# Nanobody design against a cytochrome b5 heme-binding domain protein

The target was a cytochrome b5 heme-binding domain-containing protein.

Target sequence: MTRSQLALYNGEDKPEMYVAIKGYVYDVTSNAKSYGPGKAYHSLVARDCSRMLGMNILNVAKLYPEDGNSATNEPNHRRSEIDTWSVSDLTERQQATVDKWELFFKKRYRIVAVIVDHGFKTV

Starting nanobody, numbered sequentially along the chain: QVQLQESGGGLVQAGGSLRLSCAASGSTLSDKSVGWYRQAPGKQRELVAVILLTLPSYADSVKGRFTISRDNAKNTVYLQMDSLRPEDTAVYYCNAWTLDPSGPDYWGQGTQVTVSS

Structure prediction before any mutation:
Amino acid sequence: MTRSQLALYNGEDKPEMYVAIKGYVYDVTSNAKSYGPGKAYHSLVARDCSRMLGMNILNVAKLYPEDGNSATNEPNHRRSEIDTWSVSDLTERQQATVDKWELFFKKRYRIVAVIVDHGFKTV
Amino acid sequence: QVQLQESGGGLVQAGGSLRLSCAASGSTLSDKSVGWYRQAPGKQRELVAVILLTLPSYADSVKGRFTISRDNAKNTVYLQMDSLRPEDTAVYYCNAWTLDPSGPDYWGQGTQVTVSS
């Protein structure tokens, strides 16, 4: 599925709640206490949240705190989409944290899709 | 048969600090969401802080003042409460829940925190 399709699986536009990690989409609908609208981890829902997990950040606005770009992000903030998924510029410790989260999810949730447009910046 | 036991509550002056502990027996906390809720007299129970794996989350009213952490070796979750205010006065409950919505929730008995002005 595309990132735009994934954005619908937020428990409101569609009843299912999906979280993607490292491009794999997990169905977390069964854990509405953690992921439901208004709940503590809802900001992870309907996106690939790999960067958020590696940085231990739930507030998307804090992923790129300076008005200037974070190093690897695309320049100029004419963006329509914030990059919540890129991990290659994170420290080795942060990338290991993402891997720990991926293993945690794989043990608990079904994979229902893969993200197909992480390499694209068209549209 | 998970049992949660809170400790560390008490009376403290405004601006002071307390550290609450939530120790578990009968199951590990490392694979659960563990949260601290509070309930002031006549008010609904509200979420204060929660930790899942490595990732803490806080209510806006306590952000920057409270820190949740876990020690998996002691099977214990902590709430460090700094810069306490009278409005933080409540009974604080530890809550743990599994990933399955039909699975059991576990609650402690609560610990009283009283912040005098």

All structures and binding effects described here were predicted by computation, and none was measured.

## The CDR2 leucines and CDR1

Step 1 made the edit L53->S in the binder's CDR2, where the leucine lay against K100, W101 and F104 on a target helix. This was expected to hurt binding badly. The serine variant could not be placed on the target with confidence, so its contacts were unknown. A small, polar side chain probably could not replace the nonpolar cover that leucine gave the aromatic rings and the lysine's hydrocarbon stem. The starting design remained the running best.

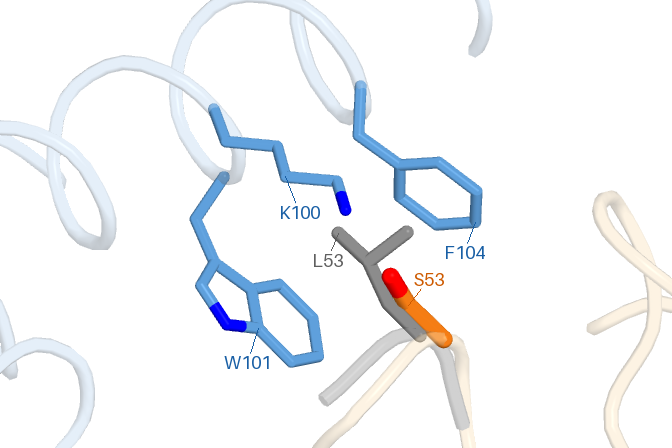
L53->S laid onto the earlier design's pose near target K100, W101 and F104, with the old side chain in gray, the new one in orange and target residues in blue. Each close-up shows one of several predicted models, with close polar atoms joined by dashes; the text counts only contacts that most of the models share.

Step 2 tried L55->Y, also in CDR2. The leucine nestled among target Y41, L44, N56, L58 and W101 and made a backbone hydrogen bond with Y41. The edit was expected to hurt a great deal and was dropped. No reliable binding pose emerged. Since the leucine was already closely surrounded, a longer, rigid ring with a polar tip may simply have had no room.

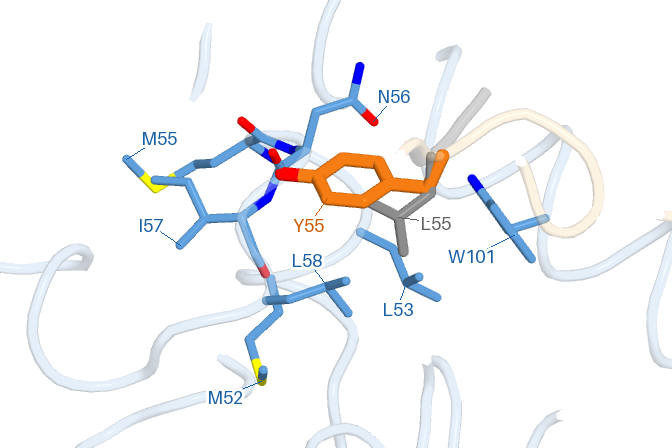
L55->Y laid onto the earlier design's pose, with target residues including N56, I57, L58 and W101.

In step 3, L53->I replaced the leucine touching target K100, W101 and F104 with its isomer. The swap was expected to hurt, and the leucine stayed. The variant's placement was too uncertain for its contacts to explain why. Isoleucine matches leucine in size and is similarly hydrophobic, so the exact fit of the side chain may have mattered.

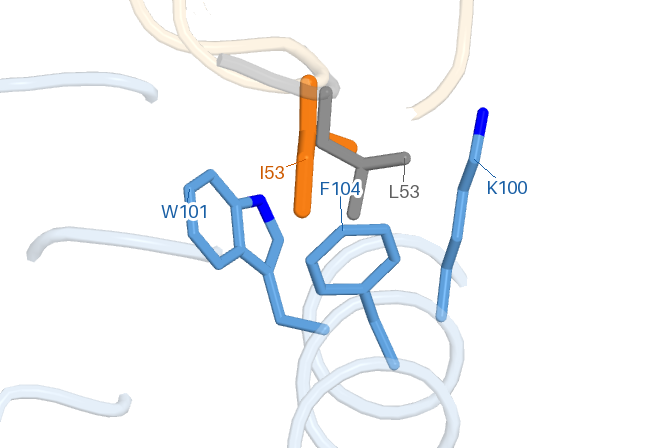
L53->I beside target K100, W101 and F104.

Step 4 moved to CDR1 with V34->A, at a valine that had no consistent contact with the target. Little change in binding was expected, and the edit was not kept. The alanine did not engage the target either, which probably explained why trimming this side chain mattered so little.

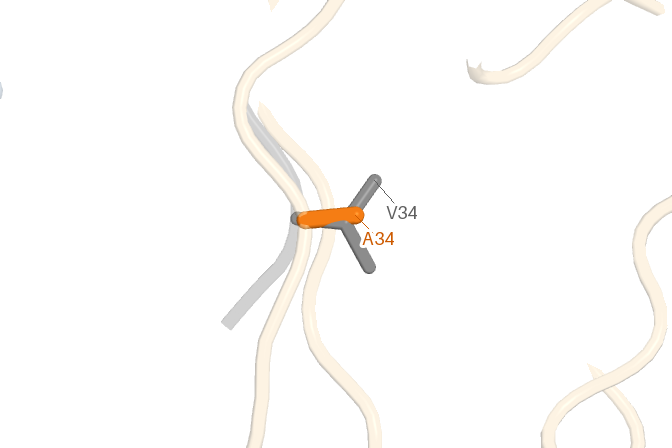
V34->A in the binder, with no target residue near enough to be shown.

## CDR3 and the target's K33

Step 5 introduced W97->D in CDR3. The tryptophan had rested on target K33 and formed a hydrogen bond with target S34. This edit was expected to help greatly, and the variant became the running best. The aspartate made a salt bridge with K33, while over in CDR2 the binder's S57 came into contact with target Y41. A compact, negatively charged group probably suited the positive lysine better than a bulky ring did, by enough to outweigh the lost bond to S34.

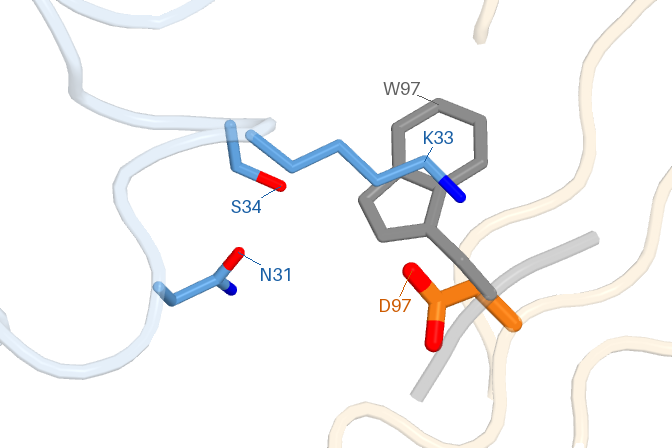
W97->D with target N31, K33 and S34.

## CDR2 along the aromatic patch and the A40 loop

Step 6 tested L53->E on the new running best, where the leucine still met target K100, W101 and F104. The glutamate was expected to hurt severely and was discarded. It did form a salt bridge with K100, and it still touched W101 and F104. Next door, binder T54 gained a backbone hydrogen bond with target N56 but lost its contact with target T97 and its hydrogen bond to W101. The likely lesson was that a nearby lysine could not repay the cost of stripping water from a carboxylate and pressing it against aromatic rings.

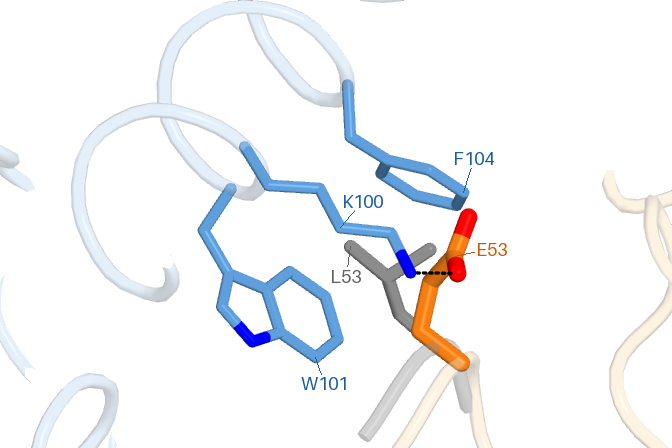
L53->E next to target K100, W101 and F104.

The edit in step 7 was S57->W, further along CDR2. The serine had touched target A40 and Y41 and was hydrogen-bonded to the backbone of A40. Tryptophan was expected to help, and it joined D97 in the running best. Its ring lay on A40 and reached target L58, while the serine's hydrogen bond and its contact with Y41 disappeared. Covering nonpolar surface across these target loops with a broad ring was apparently worth more than the polar bond given up.

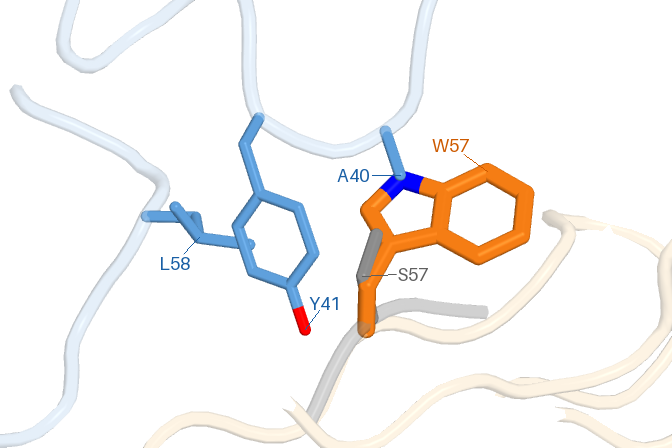
S57->W with target A40, Y41 and L58.

Step 8 shortened a CDR2 side chain with L52->V. The leucine sat against target Y41, W101 and F104 and shared a backbone hydrogen bond with Y41. Valine was expected to hurt, so the running best stood. It kept the same partners, and binder D31 gained a backbone hydrogen bond with target R108. However, binder V50 lost its backbone hydrogen bond with Y41, T54 lost its bond to W101, and L55 drew away from target L44. The shorter side chain may have filled the aromatic patch less well and let the surrounding loop shift.

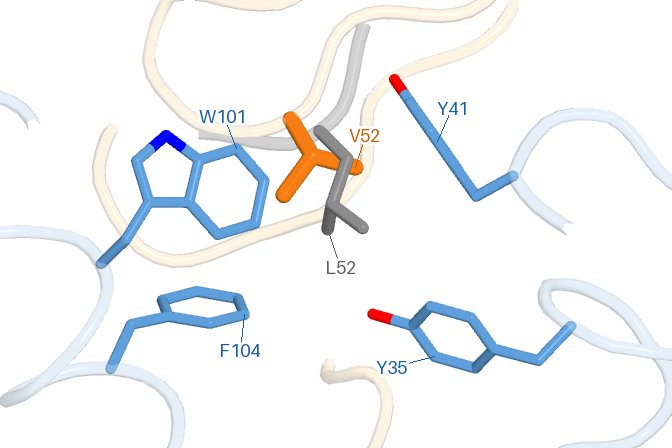
L52->V among target Y35, Y41, W101 and F104.

## The CDR3 charges and CDR2 positions 51 and 57

Step 9 made D105->S in CDR3, removing an aspartate that formed a salt bridge with target K33. The edit was expected neither to help nor to hurt appreciably, and D105 was retained. The serine had no lasting contact with the target. Binder D97 was still there to pair with K33, which may have made the charge at 105 dispensable.

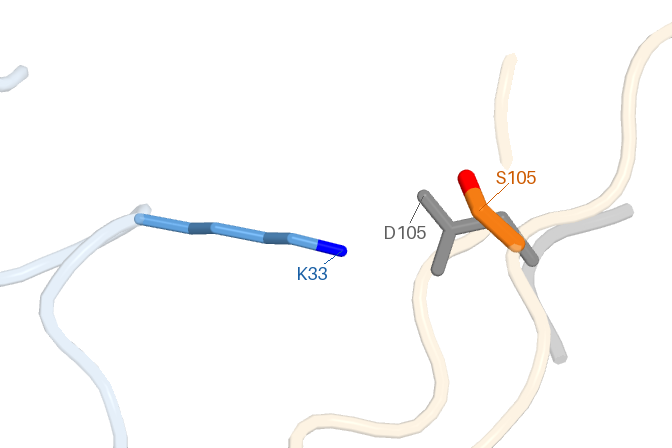
D105->S near target K33.

Step 10 tried W57->N, replacing the ring that covered target A40 and L58. This was expected to hurt heavily and was not carried forward. The asparagine formed a hydrogen bond with the A40 backbone, as the original serine had, and still touched L58, but binder V50 lost its backbone hydrogen bond with target Y41. A polar bond at this position again seemed a poor substitute for the ring's broad surface.

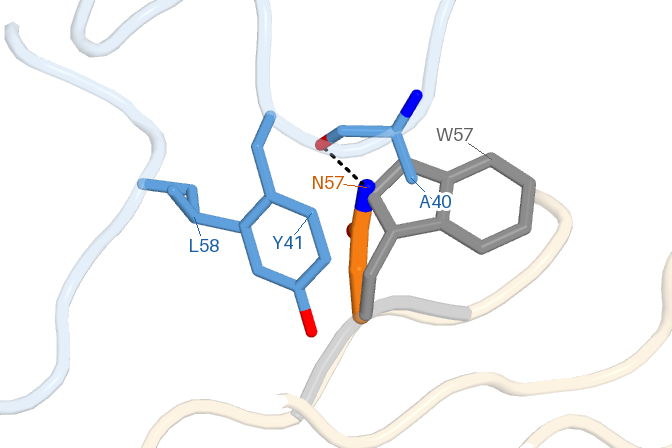
W57->N beside target A40, Y41 and L58.

In step 11, I51->A cut back a CDR2 isoleucine that only grazed target Y41. The edit was expected to hurt, and isoleucine stayed in place. Alanine grazed Y41 in much the same way, so the contacts did not account for the result. The isoleucine may have supported the CDR2 loop from within the nanobody.

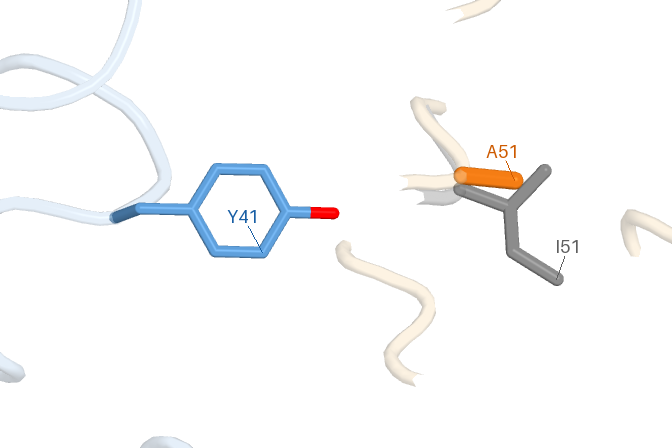
I51->A near target Y41.

Step 12 exchanged the tryptophan on target A40 and L58 for an aliphatic side chain, W57->I. Isoleucine was expected to hurt substantially, and the running best kept its tryptophan. The new residue touched A40, Y41 and L58, and binder T54 gained a backbone hydrogen bond with target N56. Meanwhile binder V50 lost its backbone bond with Y41, and L55 lost touch with target L44. Hydrophobicity alone was evidently insufficient, which suggested that the size and flat shape of tryptophan helped seat the loop.

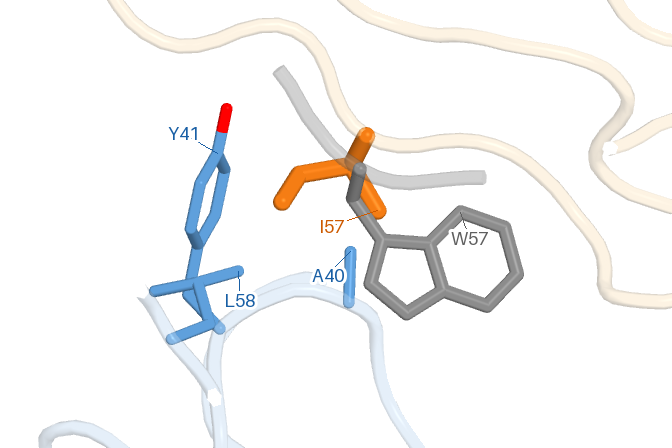
W57->I with target A40, Y41 and L58.

## Binder positions 53, 97 and 55

Step 13 applied L53->V to the leucine facing target K100, W101 and F104. Binding was expected to stay about the same, and the edit was not adopted. Valine reached the same target residues, so a somewhat smaller nonpolar side chain appeared adequate. The contacts did not reveal why valine was tolerated when isoleucine had not been, although isoleucine had been tested before D97 and W57 were in place.

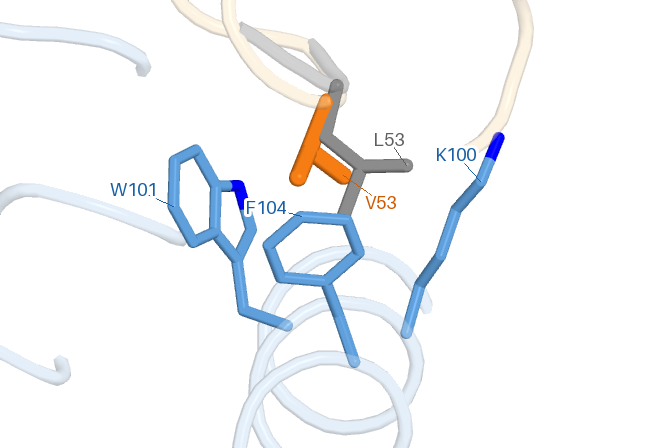
L53->V against target K100, W101 and F104.

Step 14 repeated L53->E, now with W57 present and the leucine still on target K100, W101 and F104. Once more it was expected to hurt badly, and it was set aside. This time the glutamate touched W101 and F104 without forming a salt bridge to K100. Binder T54 again gained a backbone bond with target N56 while losing its hold on T97 and W101, and binder L55 parted from target L44. The result supported the view that this surface was poorly suited to a negative charge.

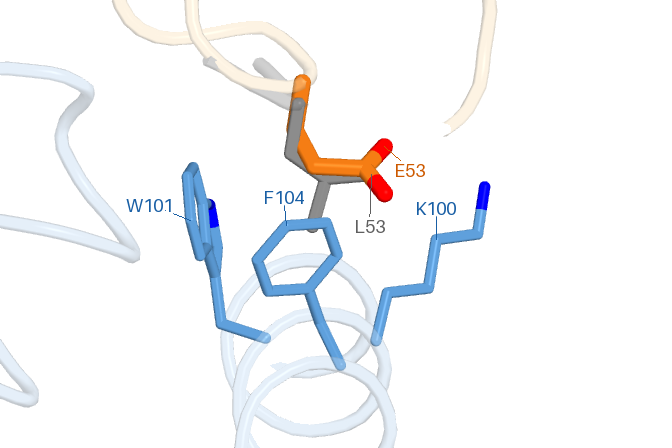
L53->E alongside target K100, W101 and F104.

Step 15 restored the original CDR3 residue with D97->W, taking away the aspartate's salt bridge to target K33. The reversal was expected to hurt greatly, so D97 remained. Tryptophan again leaned on K33 and hydrogen-bonded to target S34. Binder N95 gained a hydrogen bond with K33 and L99 touched target R108, while T54 gained a backbone bond with target N56 and lost contact with target T97. The added contacts did not compensate, reinforcing the inference from step 5 that a charge partner for K33 was more useful here than bulk.

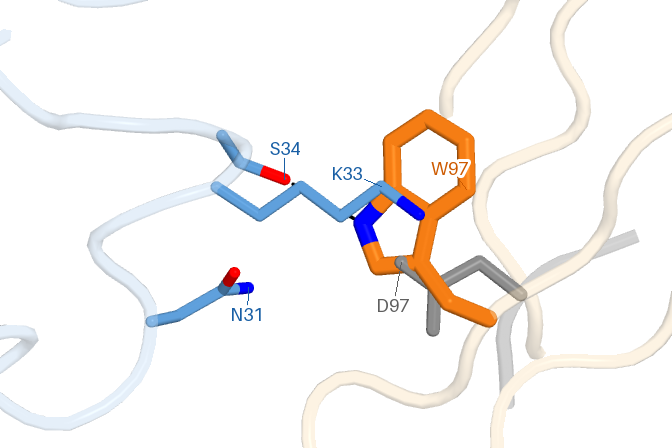
D97->W with target N31, K33 and S34.

Step 16 retried L55->Y on the running best. Here the leucine was enclosed by target Y41, L44, N56, I57, L58 and W101, and it still had its backbone hydrogen bond with Y41. As in step 2, the edit was expected to hurt severely and was dropped. The variant again lacked a dependable pose, consistent with a pocket too tight for tyrosine even after the edits at 57 and 97.

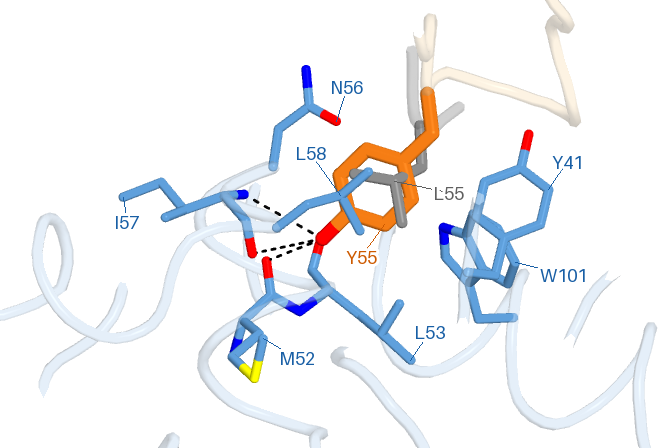
L55->Y with target residues including Y41, N56, I57, L58 and W101.

## Binder position 52 among the target's aromatic rings

Step 17 made L52->E, at the leucine that touched target Y41, W101 and F104 and had a backbone hydrogen bond with Y41. Glutamate was expected to hurt, leaving the running best unchanged. It preserved those contacts, and binder L99 reached target R108, but binder V50 lost its backbone bond with Y41. The carboxylate found no salt-bridge partner among the rings, so burying it was probably costly.

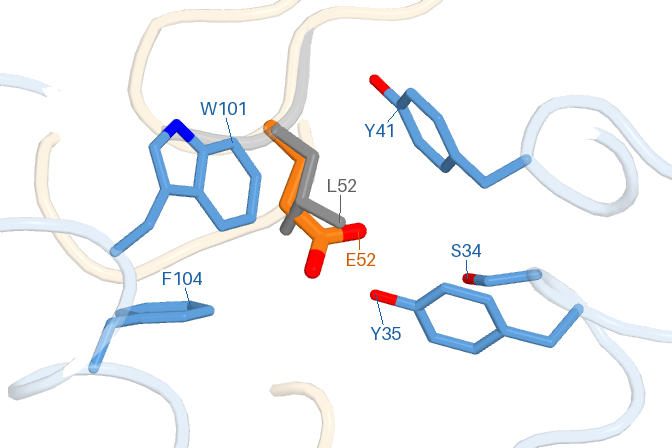
L52->E among target S34, Y35, Y41, W101 and F104.

Step 18 tried L52->M on the same leucine, with its backbone bond to target Y41 and its contacts with Y41, W101 and F104. This edit was expected to help, and it entered the running best. Methionine kept all of those interactions and extended to target Y35, while binder D31 gained a backbone hydrogen bond with target R108. That bond had also appeared with valine, so it was unlikely to explain the gain alone. More plausibly, a long, flexible, nonpolar side chain filled the site better, with a sulfur atom that pairs well with aromatic rings.

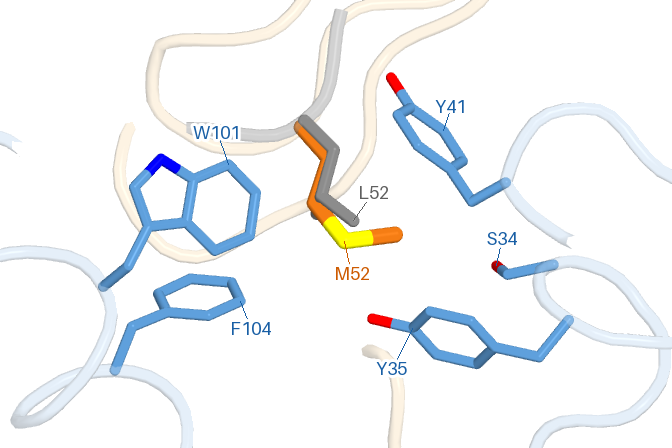
L52->M among target S34, Y35, Y41, W101 and F104.

## The resulting design

The best design overall was the one from step 18, carrying L52->M, S57->W and W97->D. It was expected to bind far better than the starting nanobody, and its interface was predicted with confidence.

Final sequence: QVQLQESGGGLVQAGGSLRLSCAASGSTLSDKSVGWYRQAPGKQRELVAVIMLTLPWYADSVKGRFTISRDNAKNTVYLQMDSLRPEDTAVYYCNADTLDPSGPDYWGQGTQVTVSS

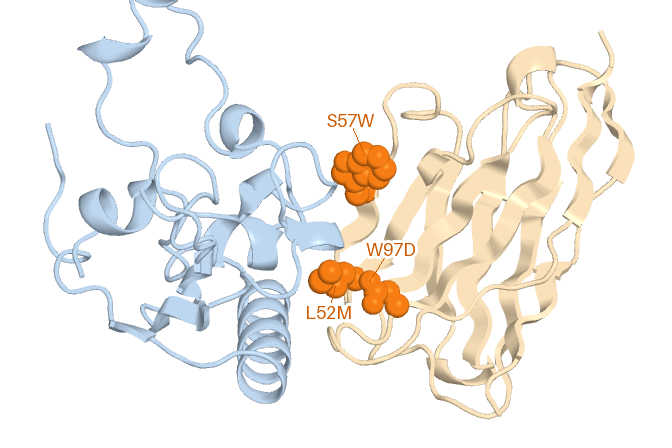
The whole final complex, with the target in pale blue, the binder in pale orange and the side chains that differ from the start as orange spheres.

## What the target wanted from a binder

The predictions favored a largely nonpolar CDR2 laid over the target's Y41, W101 and F104. Binder position 52 did best with methionine, long enough to reach target Y35. Position 53 suited leucine or valine against target K100, W101 and F104. Position 55 favored leucine over tyrosine in the pocket lined by target Y41, L44, N56, I57, L58 and W101, and position 57 favored tryptophan's broad ring across target A40 and L58. Backbone hydrogen bonds from binder 50, 52 and 55 to Y41 accompanied this packing, as did hydrogen bonds from T54 to target N56 and W101.

In CDR3, the predictions favored aspartate at 97 as a partner for target K33. With it present, the charge at binder 105 mattered little.

The predictions argued against glutamate at 52 or 53, valine at 52, serine or isoleucine at 53, tyrosine at 55, the smaller residues tried at 57, and tryptophan at 97. They also favored keeping binder I51, despite its marginal contact with the target.